# Designing a nanobody against a MafI family immunity protein

The target was a MafI family immunity protein from Actinomycetes, possibly a single domain of it, and the binder was a 123-residue nanobody.

Target sequence: MYWTEDRRRFQRLVEALSGRADAQAEAEIGAPLDPRLADSVVDVMAGEEQLGLDTLCVNVLDYRVRLTGEEYAAITDLAGRWDLDVRVIDGLKELVISDDASE

Starting nanobody: EVQLVESGGGLVQPGRSLTLSCAASGFTLGKDFNGWYRQAPGKQRELVAAIVGSGTKYADSVKGRFTISRDNAKNSIYLQMNSLRPEDTALYYCAILGIYLDSKGKLKAELYWGQGTQVTVSS

This is the structural model for those sequences.
Amino acid sequence: MYWTEDRRRFQRLVEALSGRADAQAEAEIGAPLDPRLADSVVDVMAGEEQLGLDTLCVNVLDYRVRLTGEEYAAITDLAGRWDLDVRVIDGLKELVISDDASE
Amino acid sequence: EVQLVESGGGLVQPGRSLTLSCAASGFTLGKDFNGWYRQAPGKQRELVAAIVGSGTKYADSVKGRFTISRDNAKNSIYLQMNSLRPEDTALYYCAILGIYLDSKGKLKAELYWGQGTQVTVSS
Repeated sequence: MYWTEDRRRFQRLVEALSGRADAQAEAEIGAPLDPRLADSVVDVMAGEEQLGLDTLCVNVLDYRVRLTGEEYAAITDLAGRWDLDVRVIDGLKELVISDDASE
Repeated sequence: EVQLVESGGGLVQPGRSLTLSCAASGFTLGKDFNGWYRQAPGKQRELVAAIVGSGTKYADSVKGRFTISRDNAKNSIYLQMNSLRPEDTALYYCAILGIYLDSKGKLKAELYWGQGTQVTVSS
């Protein structure tokens, strides 16, 4: 369980996602997003990287947090480096902001 | 101003014990994460032991030999290291994760490190 640039990258990702819950999704759940994001950071710091990233992905989906391409790429890269099941991240594609004209 | 002051490192023979201390000021040790990391030459900094909420967590290589504890009255954490081995030789860092909301309501997660205390286990 090593301190790495990957863990710092994860912390920055959580900070970027803070406050970005869809308002309707947050009301439906009845609980704020940010405390759940904080729990993911604690998990990663305690060496539970798979759990922390998996929980982040579940909360992004549940709270319908819109992602930049860079944020999605960071999640995908960390998932590969931490051996998280790719099926967890496939559902996130629908949340990526689609104004990218890279065709 | 957050300050973490580690102490208790030194040169010891294999099989001996050391107690590391970390006194925090400018920040109250919380329920989130308080822990010890270590870094050996040429290696990445690794988690040794942590207090996470009411529980504890240990690296497999130190389970049964090392014990982390917290004294809230002294705002301090400790690492009792028994049965030391040459592989335990490293610079040991106290680490505290501070999680708070800034003035705009945005989550901030800041990791505070001490300066480190050297533990050398050698014949």

The site was mostly helical, spanning the target's N-terminal region through S18 and a second stretch from D34 to E48. The nanobody met it with its framework and all three binding loops, CDR1 to CDR3. Numbering here runs sequentially along each chain. All structures and outcomes were predictions, with no experimental measurements behind them.

1. Our calculations indicated that L to N at position 97, in CDR3, disfavored complex formation. The leucine had rested against target V41, V42 and M45, whereas the candidate could not be placed reliably. A polar amide probably suited this nonpolar patch poorly.

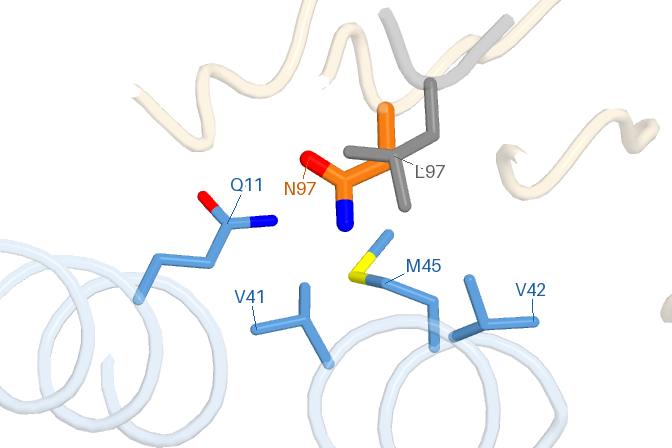
L to N at position 97, with the old side chain gray, the new one orange, and target Q11, V41, V42 and M45 blue. Each close-up shows one of several predicted models, with close polar atoms joined by dashes; some don't hold up in repeat predictions, and the text doesn't count them.

2. For A to G at position 109, also in CDR3, the predicted consequence was a loss in binding. The alanine's backbone had hydrogen-bonded to target E15. No trustworthy model of the glycine complex emerged, so added loop flexibility was only a possible cause.

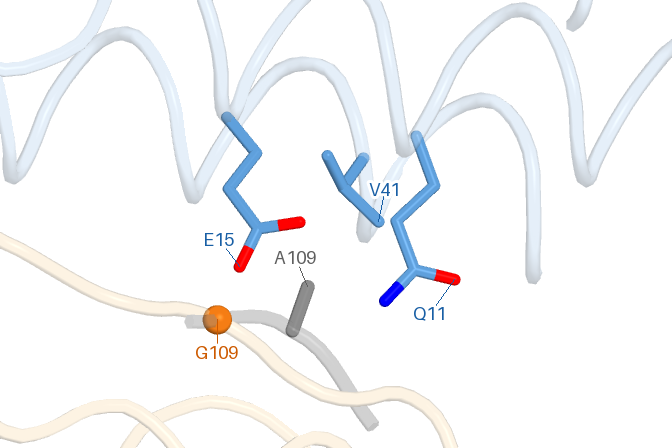
A to G at position 109, with target Q11, E15 and V41.

3. Following A to F at position 109, the complex was predicted to be far more stable. Phenylalanine kept the backbone bond to target E15, added one to Q11, and nestled among Q11, V14, E15, A38 and V41. Bridging both helical stretches apparently outweighed the loss of hydrogen bonds from binder Y37, R45 and L47. This candidate became the running best.

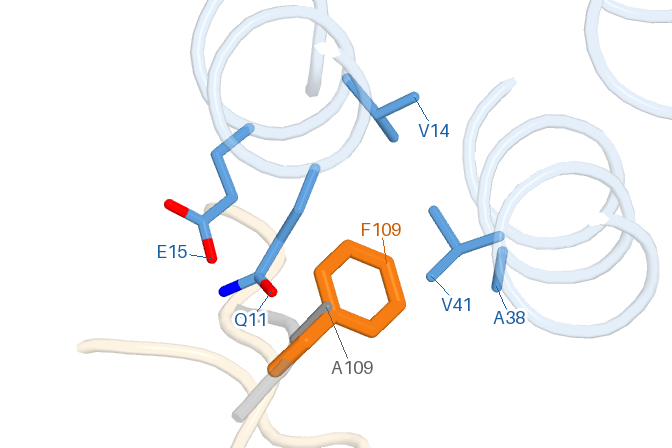
A to F at position 109, with target Q11, V14, E15, A38 and V41.

4. Relative to the running best, K to R at position 108, in CDR3, seemed to leave predicted binding unaffected. Both side chains lay against target E15. Arginine added a salt bridge to it without evident benefit, and lysine stayed.

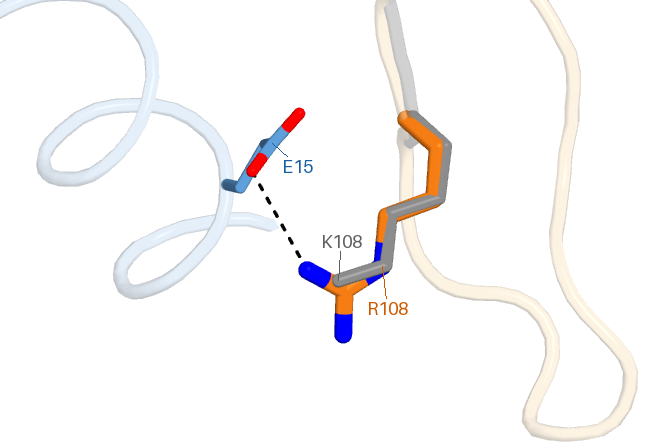
K to R at position 108, beside target E15.

5. The calculations indicated that T to L at position 56, in CDR2, was about neutral toward complex formation. Neither residue made lasting contact with the target, which probably explained the indifference.

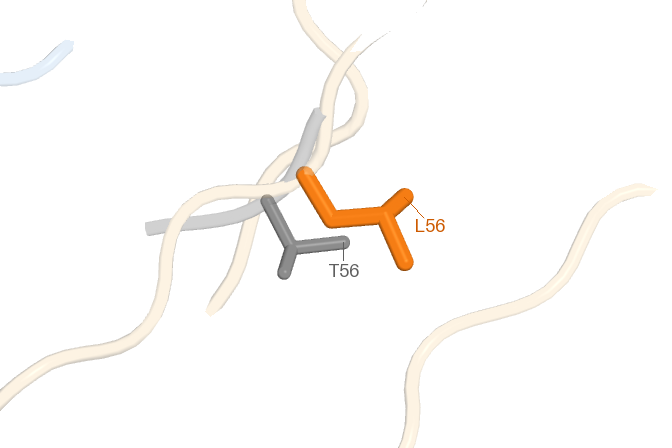
T to L at position 56, with no target residue near enough to draw.

6. The computed consequence of F to T at position 109 was weaker binding. Threonine hydrogen-bonded to target E15 and still touched V41, but gave up the ring's packing against Q11, V14, E15 and A38. The extra polar bond apparently could not replace that coverage.

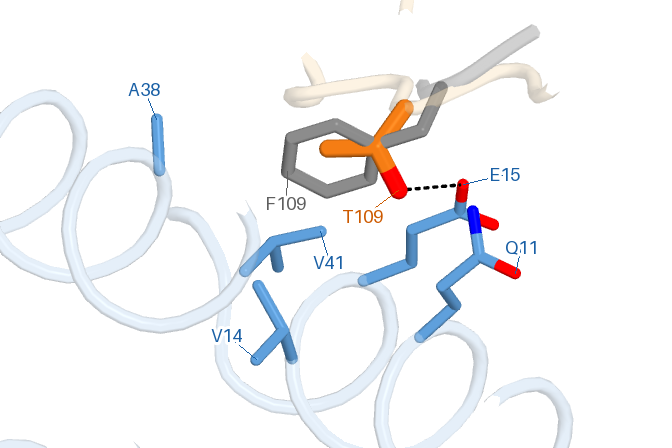
F to T at position 109, with target Q11, V14, E15, A38 and V41.

7. After F to I at position 33, in CDR1, the modelled complex was less stable. Isoleucine still reached target M45 and A46, although binder Y37 lost its packing against M45. The branched side chain may have fitted this surface less well than the flat ring.

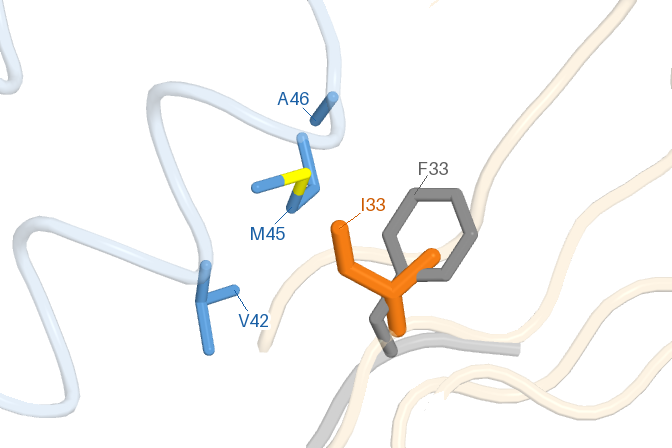
F to I at position 33, with target V42, M45 and A46.

8. Against the running best, K to E at position 108 made little difference to predicted binding. Glutamate only grazed target E15, where lysine had packed. That a charge reversal was tolerated suggested that charge mattered little here.

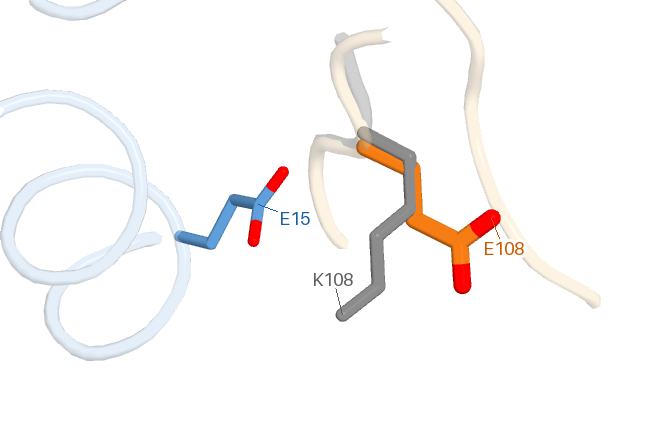
K to E at position 108, beside target E15.

9. By our calculations, L to V at position 97 disfavored complex formation. Leucine had contacted target V42 in the running best; valine met M45 instead, and binder Y37 stopped packing against M45. Nonpolar character alone seemed insufficient without leucine's reach or shape.

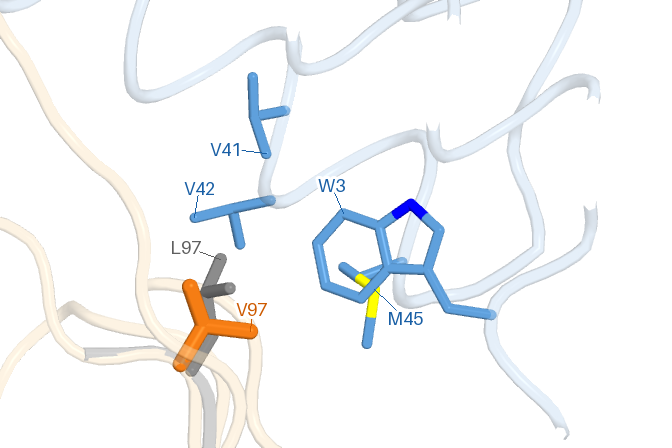
L to V at position 97, with target W3, V41, V42 and M45.

10. For G to Y at position 105, in CDR3, the prediction was essentially no difference in binding. Both residues merely brushed target S18 and D34, so the added ring apparently found no useful surface.

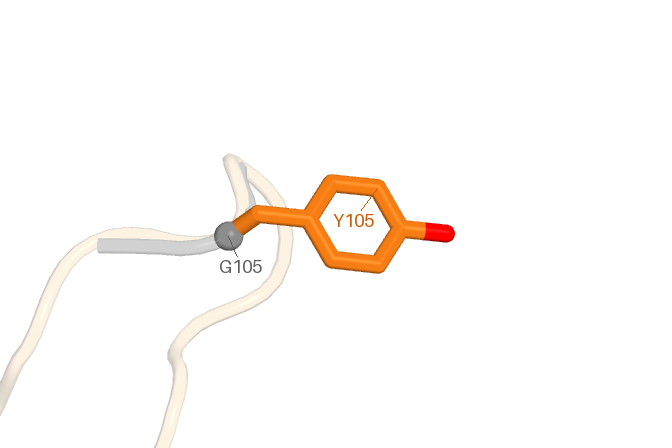
G to Y at position 105, with no target residue close enough to show.

11. Following F to N at position 109, the computed complex was less stable. Asparagine made side-chain hydrogen bonds to target Q11 and E15 but lost contact with V14 and A38. As with threonine, polar bonds seemed a poor exchange for the ring's packing.

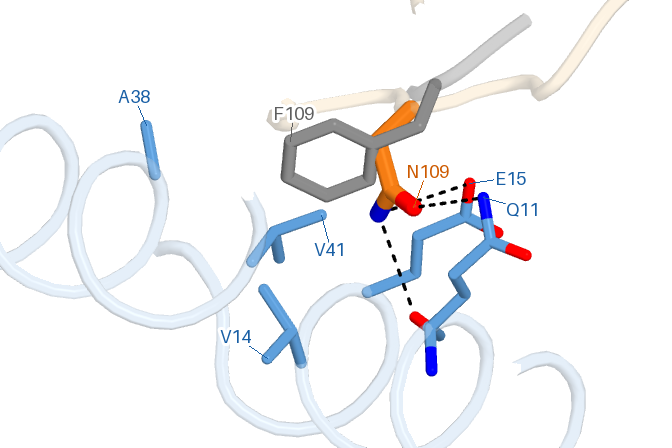
F to N at position 109, with target Q11, V14, E15, A38 and V41.

12. Relative to the running best, G to R at position 53, in CDR2, was predicted to favor complex formation. Glycine had made no consistent contact, and arginine only just reached target D39. Opposite charges may have helped, but so faint a contact did not establish the cause. The edit joined F109 in the running best.

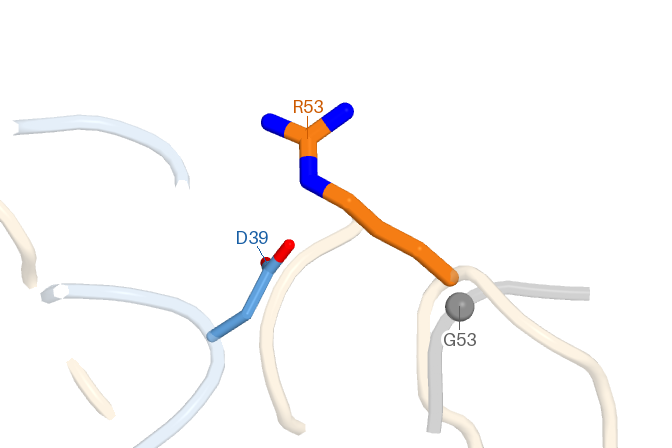
G to R at position 53, beside target D39.

13. Our calculations indicated that L to D at position 111, in CDR3, favored complex formation. Leucine had lain against target W3 and M45, whereas aspartate contacted R8 and formed a salt bridge with it. Binder Y37 and R45 now packed against target W3, perhaps compensating for the missing leucine. The edit was carried forward with R53 and F109.

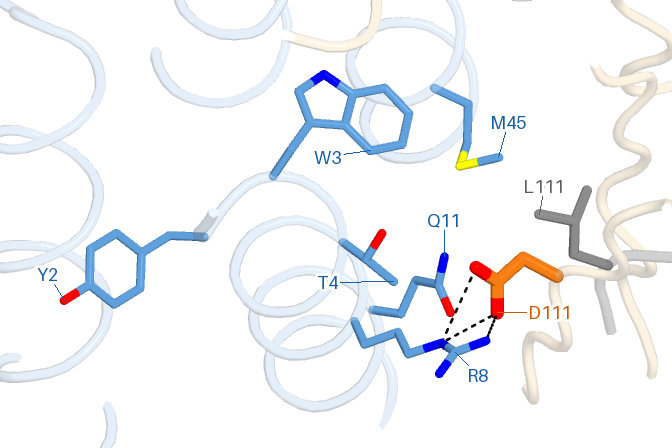
L to D at position 111, with target Y2, W3, T4, R8, Q11 and M45.

14. On this background, K to R at position 108 had no appreciable consequence for predicted binding. Arginine leaned on target E15 just as lysine had, this time without a salt bridge, and was not kept.

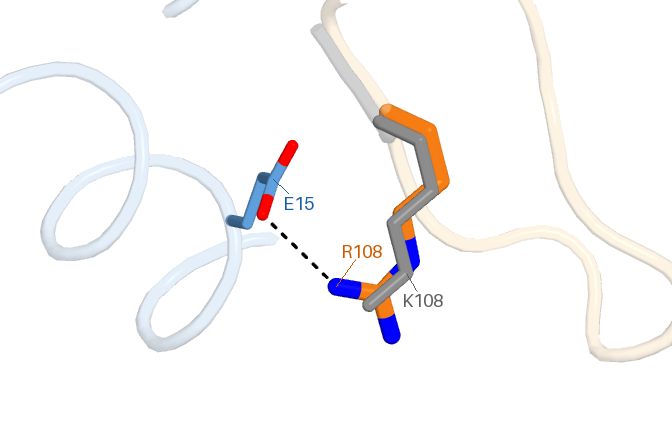
K to R at position 108, next to target E15.

15. After I to T at position 99, in CDR3, the complex was predicted to be less stable. Isoleucine had lightly touched target A38 and V42, and threonine grazed only A38. The cost may have been indirect, since binder L97 lost target M45 and binder D111 lost its salt bridge to target R8.

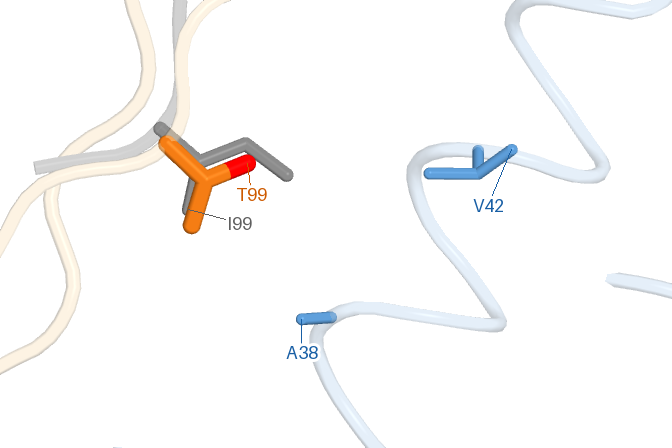
I to T at position 99, with target A38 and V42.

16. Compared with the running best, L to Y at position 101, in CDR3, left modelled binding about the same. Leucine had no steady partner, while tyrosine reached target D34. Lost packing by binder L97 and L107 may have offset that contact.

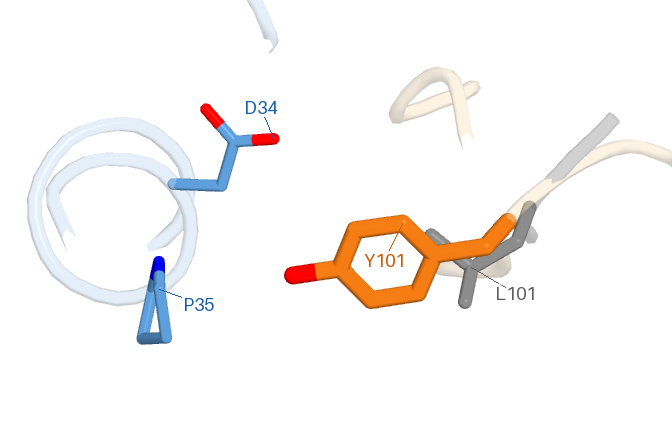
L to Y at position 101, with target D34 and P35.

17. The calculations indicated that F to M at position 109 strongly disfavored complex formation. Methionine retained target Q11, V14, E15 and V41 but missed A38, and binder L107 no longer packed against target S18 and D34. A flexible chain probably supported this part of the loop less well than a rigid ring.

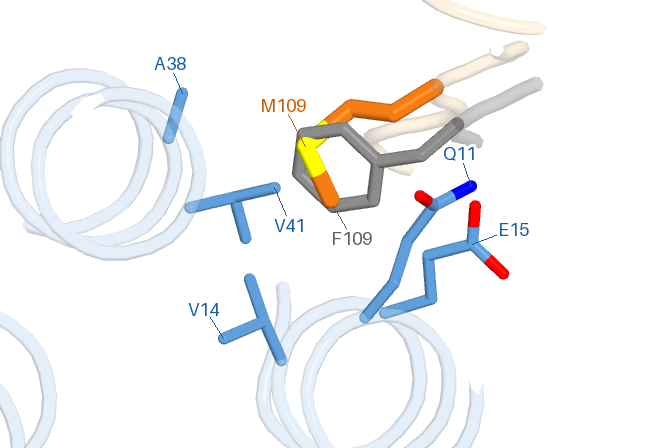
F to M at position 109, with target Q11, V14, E15, A38 and V41.

18. For L to W at position 107, in CDR3, the predicted consequence was a large loss in binding. Tryptophan kept the backbone bond to target S18 and the contacts with D34 and A38, and traded packing against S18 for a hydrogen bond to the D34 backbone. Its bulk may have been awkward, but the contacts did not explain so large an effect.

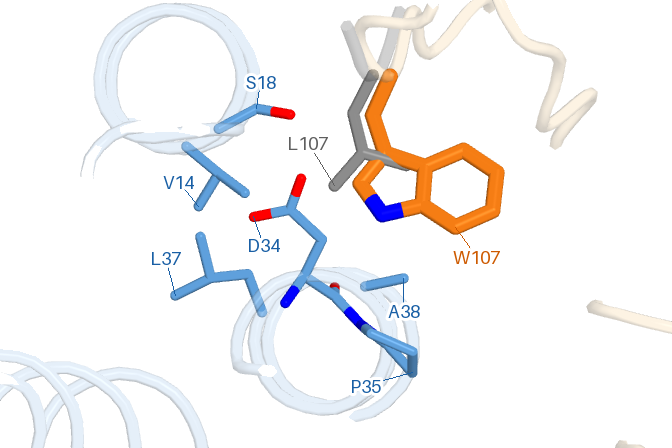
L to W at position 107, with target V14, S18, D34, P35, L37 and A38.

19. Following F to W at position 33, the modelled complex was less stable. Both rings lay on target M45 and A46. Although new salt bridges appeared elsewhere, binder K57, D111 and W113 lost packing against target A46, R8 and W3, respectively. The larger ring may have shifted how the nanobody sat.

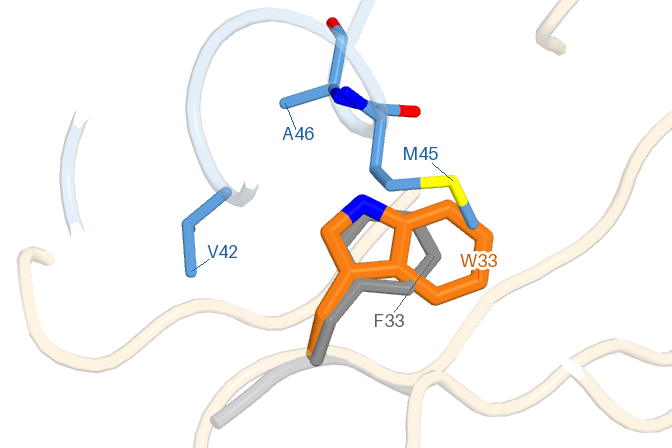
F to W at position 33, with target V42, M45 and A46.

The best design overall was candidate 13, which combined A to F at position 109, G to R at position 53 and L to D at position 111. It was predicted to bind far better than the starting nanobody, and its interface was modelled with confidence.

Final nanobody: EVQLVESGGGLVQPGRSLTLSCAASGFTLGKDFNGWYRQAPGKQRELVAAIVRSGTKYADSVKGRFTISRDNAKNSIYLQMNSLRPEDTALYYCAILGIYLDSKGKLKFEDYWGQGTQVTVSS

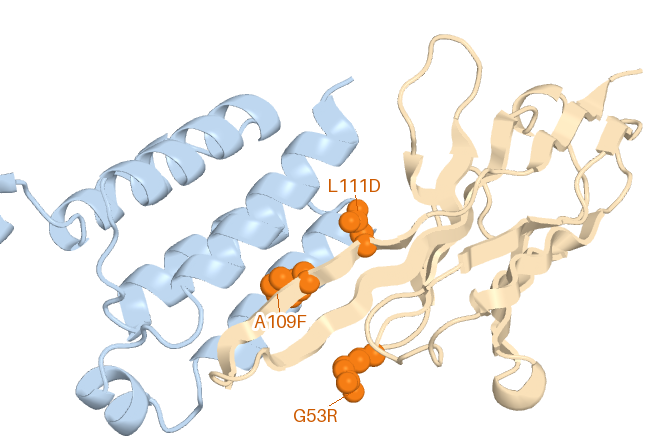
The whole final complex, with the target pale blue, the binder pale orange and the side chains that differ from the start as orange spheres.

Above all, the predictions favored phenylalanine at binder position 109, spanning target Q11, V14, E15, A38 and V41. Around it they favored nonpolar side chains of particular size: L97 against target V41, V42 and M45, F33 against target M45 and A46, L107 against target S18, D34 and A38, and I99 despite its light contact. Charge helped in two places, with aspartate at 111 paired with target R8 and, for less certain reasons, arginine at 53 near target D39. Binder Y37, R45 and W113 covered target W3, and binder K57 paired with target E48, though no edit tested these positions.

The predictions argued against polar replacements at 97, 99 and 109, valine at 97, isoleucine at 33, methionine at 109, and tryptophan at 33 or 107. The edits tried at 56, 101, 105 and 108 offered no computed advantage, even when they added a contact.